Side-chain swaps in a nanobody against a DUF493 domain-containing protein

The target, a DUF493 domain-containing protein from Flavobacteriales: MEEFEGLKVQLEQTDFPQVYFFKFIVPNKNDNVARVSALYSSDTQVQMKPSSSGKFISMSAKQVMLSADEIISIYKKASAIEGIISL

The starting nanobody, numbered sequentially along its chain: QVQLVETGGGSVQAGDSLTLSCAASERLDSLAAVGWYRQVPGKEREPVAALYVGGGITNYADSVEGRFTISRDNAKNTMYLRMSSLKPEDTAVYYCAAIYQISDDDLYAYWGQGTQVTVSS

A model of the two together, with the target as the first chain:
Amino acid sequence: MEEFEGLKVQLEQTDFPQVYFFKFIVPNKNDNVARVSALYSSDTQVQMKPSSSGKFISMSAKQVMLSADEIISIYKKASAIEGIISL
Amino acid sequence: QVQLVETGGGSVQAGDSLTLSCAASERLDSLAAVGWYRQVPGKEREPVAALYVGGGITNYADSVEGRFTISRDNAKNTMYLRMSSLKPEDTAVYYCAAIYQISDDDLYAYWGQGTQVTVSS
């Protein structure tokens, strides 16, 4: 069963194009900030907020998305990052 | 104020190729994305191809991947959809879209009037 099937069904019931809100939490190590930032178009503004302990970074972005499958593709690519939490 | 005009549609046989053009009435600076959508009567409009301007990222619907190519010629203010290996299932009205992100939460999209593509078996 596809990992993101429920989200895809929900997204397909919304209109496109749309501005979509992505929020990820990554461990504060290696190139995780760069890896998440690379998921987006180069002109997308990424907001970052470290956790109080500094061990994690919350990363938020709002980007125009033209289809549900493209949103799902971003989640699939993000899932390759060890320790990521997709919100 | 911006107008998009699609051309290049028509009736062809399965296996043929077509290139759709989408000409803008004026320069399209600071676009977030360009896209092609299609609609069969009685069904919802579906995405076909996307070009995200920052970084030149392209994406395609599974049903057209490997057969269709989206591109843009900034000097001509024109977006293209090159369609090869056409199938009867590709029959639809094709719409181009030029999309701006006008704020963190809002977009504005200019749409063309649509061009019919009909593919006979």
């Amino acid at each position: 069963m596809e990992e993101f099937e429920g989200l895809k069904v929900q997204l397909e019931q919304t209109d496109f194009p749309q501005v979509y809100f992505f929020k990820f939490i990554v461990p504060n190590k290696n190139d995780n900030v760069a890896r998440v930032s690379a998921l987006y178009s180069s002109d997308t503004q990424v907001q970052m907020k470290p956790s109080s302990s500094g061990k994690f970074i919350s990363m938020s972005a709002k980007q125009v998305m033209l289809s549900a499958d493209e949103i799902i593709s971003i989640y699939k690519k993000a899932s390759a990052i060890e320790g990521i939490i997709s919100l | 104020q911006v107008q998009l005009v699609e051309t290049g549609g028509g009736s062809v046989q399965a296996g043929d190729s077509l290139t759709l053009s989408c000409a803008a009435s004026e320069r399209l600076d600071s676009l977030a994305a360009v896209g092609w959508y299609r609609q069969v009567p009685g069904k919802e409009r579906e995405p076909v191809a996307a070009l995200y301007v920052g970084g030149g990222i392209t994406n395609y619907a599974d049903s057209v991947e490997g057969r269709f190519t989206i591109s843009r010629d900034n000097a001509k203010n024109t977006m293209y959809l090159r369609m090869s290996s056409l199938k009867p299932e590709d029959t639809a009205v094709y719409y181009c879209a030029a999309i701006y992100q006008i704020s963190d939460d809002d977009l504005y999209a200019y749409w063309g009037q649509g061009t019919q593509v009909t593919v006979s078996s």

All structures and binding changes described here were computed predictions, and none was checked by experiment.

1. D104S, in CDR3, was predicted to stabilize the complex. The old aspartate and the new serine both only grazed the target's Val19 and Lys62, so the contacts did not explain the gain. This variant became the parent sequence.

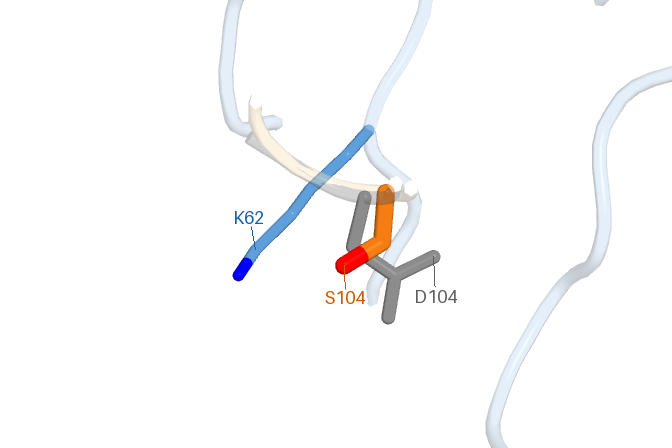
D104S beside the target's Lys62, with the old side chain in gray, the new one in orange and target residues in blue. Dashes in these pictures mark polar contacts in a single prediction; the discussion ignores those that don't recur across predictions.

2. Together, the CDR3 swaps D105S, D106S and A109T scored far below the parent sequence, and no reliable pose emerged. Asp105 had formed a salt bridge with the target's Lys62, while Asp106 and Ala109 had been marginal to the interface. Losing that charge pair may have hurt in this setting, but no swap was tested alone.

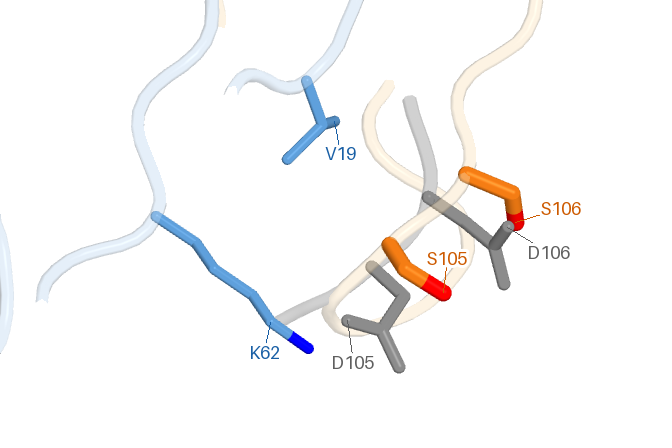
D105S and D106S with the target's Val19 and Lys62.

3. With Y52R in CDR2, the nanobody was expected to be a much weaker binder. Tyr52 had packed against the target's Met65, Leu66 and Glu70, hydrogen bonding to both Glu70 and the Leu66 backbone. Arginine could in principle pair with a glutamate, but here it apparently could not replace the ring and its hydroxyl, and the variant could not be docked with confidence.

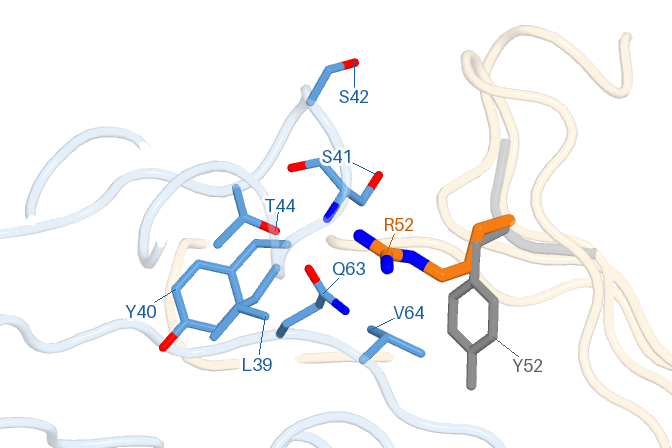
Y52R, laid onto the parent's pose, near the target's Ser41, Gln63 and Val64.

4. Combining Y52R and G55D in CDR2 with D105S in CDR3 was predicted to stabilize the complex. The nanobody shifted on the target. Arg52 formed a salt bridge with the target's Glu70, hydrogen bonded to the Val64 backbone and lay against Val64 and Leu66. Where Gly55 had only brushed the target's Ser42, Asp55 packed and hydrogen bonded with Ser41. Ser105 held the target's Lys62 by a hydrogen bond in place of the salt bridge.

Elsewhere, the framework's Tyr37 moved its hydrogen bond from the backbone of the target's Leu66 to that of Phe16. The nanobody's Asn59 gained contacts with Leu66 and Ser67, while its Ala32 and Ala33 lost their packing. Y52R had fared badly alone, and D105S in other company, so the benefit seemed to depend on the combination and its new pose. All three swaps were carried forward.

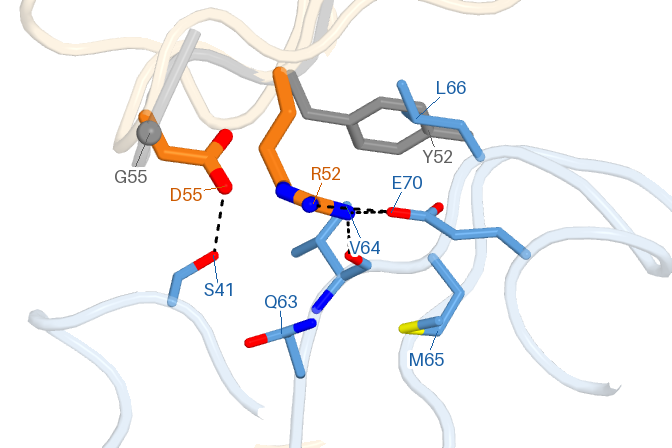
Y52R and G55D with the target's Ser41, Val64, Leu66 and Glu70, the old binder laid onto the new pose.

5. R52K in CDR2 plus L107F in CDR3 was predicted to destabilize the complex greatly. Lysine kept the salt bridge to the target's Glu70 and the bond to the Val64 backbone, but no longer packed on Val64. Leu107 had nestled against the target's Pro17, Gln18, Val19 and Val64, whereas phenylalanine lay against Val19, Lys62 and Val64. The pose moved, and despite new contacts elsewhere, the nanobody's Asp55 let go of Ser41. Either swap could have been responsible, but keeping the charge at position 52 was not enough.

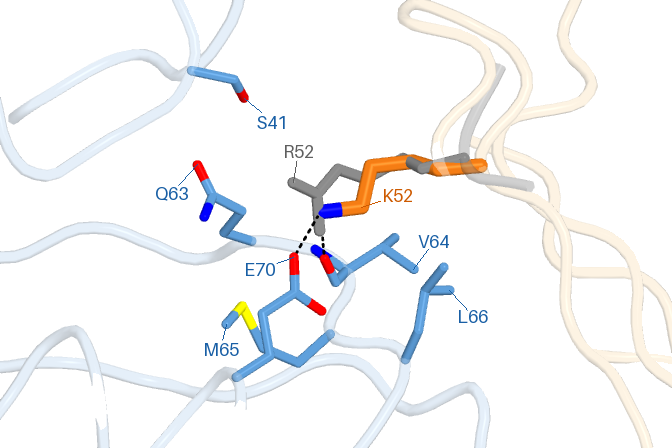
R52K with the target's Val64, Leu66 and Glu70.

6. L107P scored far below the parent sequence. Proline made no lasting contact with the patch that leucine had covered, and the nanobody's Ser104 and Ser105 both lost hydrogen bonds to the target's Lys62. Its short ring restricts the backbone, so it probably altered the CDR3 loop as well as removing hydrophobic packing.

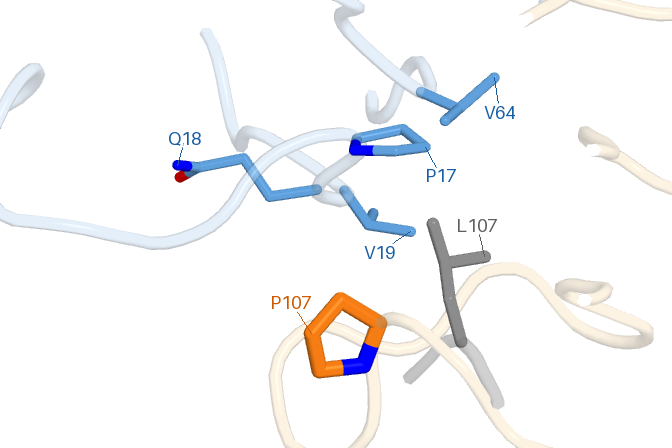
L107P with the target's Pro17, Gln18, Val19 and Val64.

7. A much weaker binder was expected from R52N, which gave no dependable pose. Asparagine can donate hydrogen bonds, but it is short and neutral. It presumably could not stretch between the target's Val64 backbone and Glu70 as arginine had.

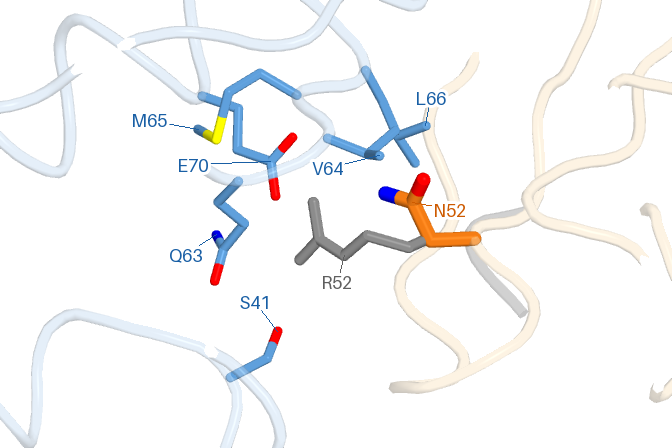
R52N, laid onto the parent's pose, near the target's Val64, Leu66 and Glu70.

8. I57W and N59L in CDR2, made with L107A, were predicted to destabilize the complex severely, and the variant found no convincing placement. Tryptophan added bulk where Ile57 had just skimmed the target's Leu66 and Glu70. Leucine could not reproduce Asn59's side-chain hydrogen bonding, and alanine removed most of the side chain that had covered the target's Pro17 and Val19. Any of these may have contributed.

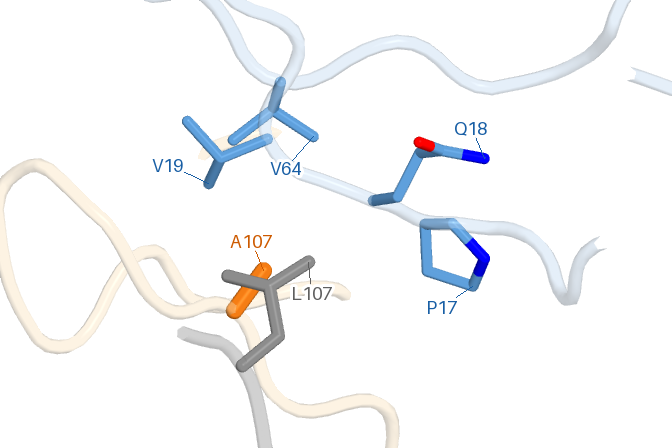
L107A with the target's Pro17, Gln18, Val19 and Val64.

9. The variant carrying D55L, D106H and L107N scored far below the parent sequence, again without a trustworthy pose. Leu55 lacked the carboxylate suited to the target's Ser41, and Asn107 offered a polar amide to a largely nonpolar patch. Both were plausible causes, although the change at Asp106, which had only skirted the target's Val19, could not be excluded.

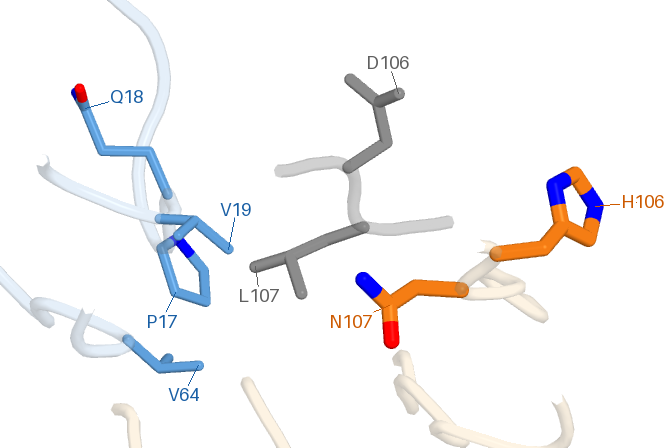
L107N and D106H, laid onto the parent's pose, near the target's Pro17, Val19 and Val64.

10. R52I was expected to give a far weaker binder, and its pose could not be settled. Isoleucine might suit the target's Val64 and Leu66, but its side chain can form neither of arginine's polar links. Along with step 7, this suggested that the shifted pose needed both reach and positive charge here.

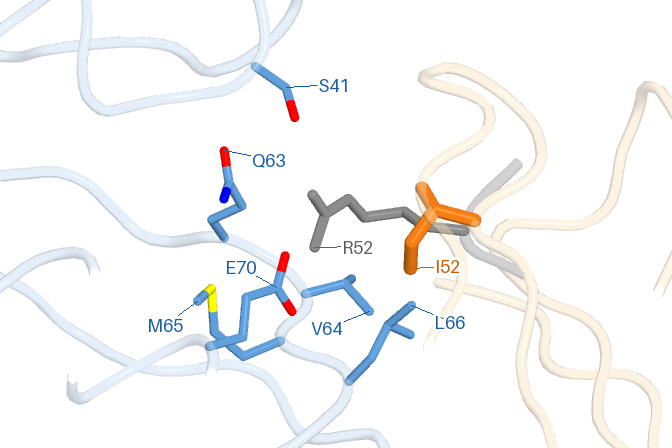
R52I, laid onto the parent's pose, near the target's Val64, Leu66 and Glu70.

11. S104Y was predicted to destabilize the complex, though less drastically. In this parent sequence, Ser104 hydrogen bonded to the target's Lys62, and tyrosine merely packed against that lysine. A small hydroxyl-bearing residue close to the loop backbone seemed to serve better than a large ring.

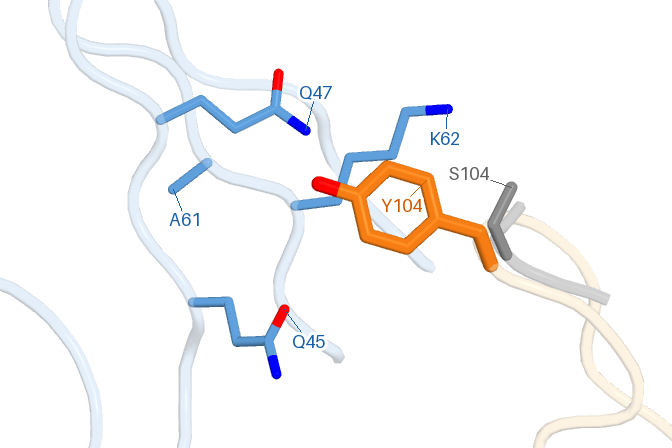
S104Y with the target's Gln45, Gln47, Ala61 and Lys62.

12. A32D in CDR1, D55P in CDR2 and S104A in CDR3 jointly scored far below the parent sequence, leaving no credible pose. The first put a charge near the target's hydrophobic Val64. The others removed side chains at positions that had hydrogen bonded to the target's Ser41 and Lys62. Their separate costs remained unknown.

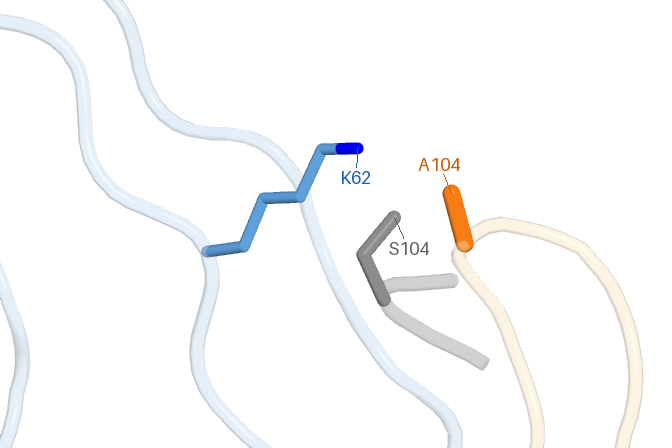
S104A, laid onto the parent's pose, beside the target's Lys62.

13. With I99F and Y108E in CDR3, the nanobody was expected to be a stronger binder. Phe99 packed on the target's Pro17, as isoleucine had, and the nanobody's Ala33 now joined it there. Aromatic rings often stack well on proline, which could explain the gain. Neither residue at position 108 made steady contact with the target, but an indirect effect was possible, so phenylalanine could not take sole credit. Both swaps entered the parent sequence.

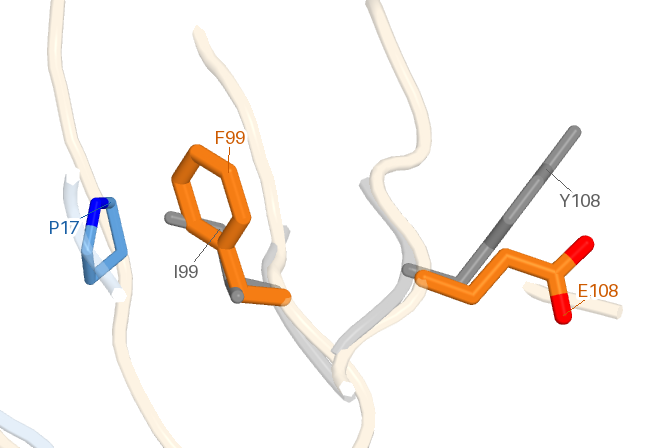
I99F and Y108E with the target's Pro17.

14. G54A, in CDR2, scored about level with the parent sequence and was not kept. Glycine and alanine alike made only glancing contact with the target's Asp43, so the added methyl group appeared to be tolerated without contributing.

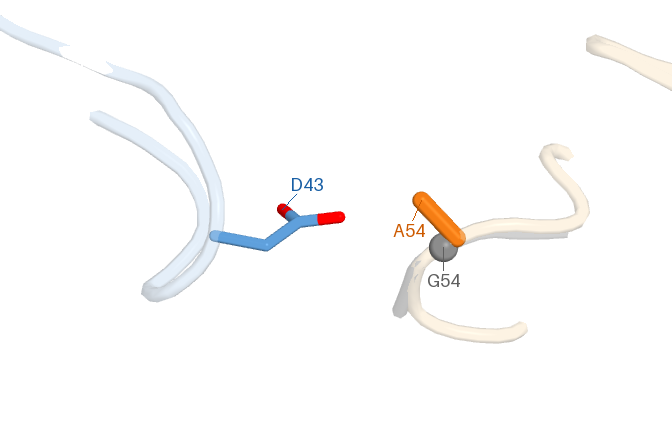
G54A beside the target's Asp43.

15. Pairing G54A with Q101L in CDR3 left the predicted stability essentially unchanged, and the parent sequence stayed. Ala54 remained at the fringe, and Leu101, like the glutamine, hardly reached the target's Val19 and Val64. A more hydrophobic side chain probably gained little because it was not packed against them.

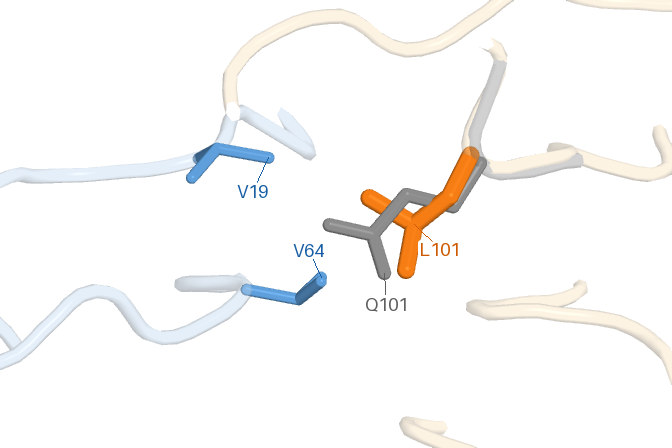
Q101L with the target's Val19 and Val64.

16. A32L in CDR1, with Y100R and S103T in CDR3, was predicted to destabilize the complex. Leu32 packed on the target's Val64, which alanine had scarcely reached, but the nanobody's Leu107 lost its own contact with that valine. The two leucines may have competed for one surface. Positions 100 and 103 had no stable target contact before or after, though they could have affected the loop's shape.

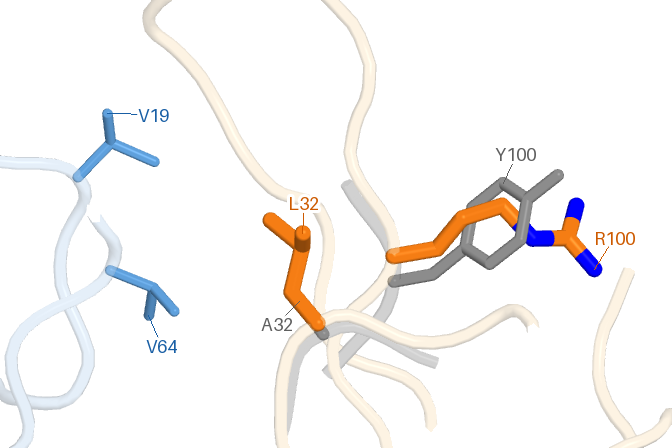
A32L and Y100R with the target's Val19 and Val64.

The best design overall came from step 13 and carried Y52R, G55D, I99F, D104S, D105S and Y108E. It scored far above the starting nanobody, with moderate confidence in its modelled interface.

Final sequence: QVQLVETGGGSVQAGDSLTLSCAASERLDSLAAVGWYRQVPGKEREPVAALRVGDGITNYADSVEGRFTISRDNAKNTMYLRMSSLKPEDTAVYYCAAFYQISSSDLEAYWGQGTQVTVSS

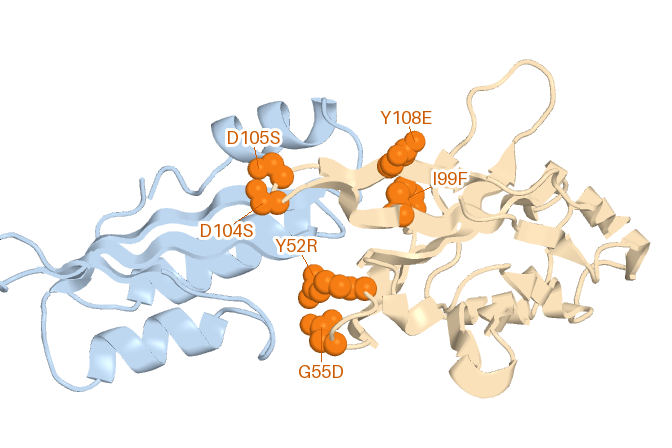
The whole final complex, with the target in pale blue, the nanobody in pale orange and the side chains that differ from the start as orange spheres.

For this target, the predictions favored nonpolar packing bordered by well-placed polar links. In CDR3, that meant leucine at 107 across the target's Pro17, Gln18, Val19 and Val64, phenylalanine at 99 on Pro17, and small serines at 104 and 105 bonding to Lys62. In CDR2, it meant a long, positive arginine at 52 linking the target's Val64 backbone to Glu70, accompanied by aspartate at 55 on Ser41. Arginine was favored only once Asp55 and Ser105 came with it. The nanobody's Ala33 on Pro17, Ala50 and Asn59 on Leu66, and Tyr37 bonded to the Phe16 backbone completed the interface.

The predictions argued against short, uncharged residues at 52, proline at 107 and tyrosine at 104. Every other replacement of Leu107 or Asp55 also scored far lower, as did lysine at 52, though always alongside other swaps. Extra bulk at 32 looked risky, and the more hydrophobic residues tried at 54 and 101 brought no predicted benefit.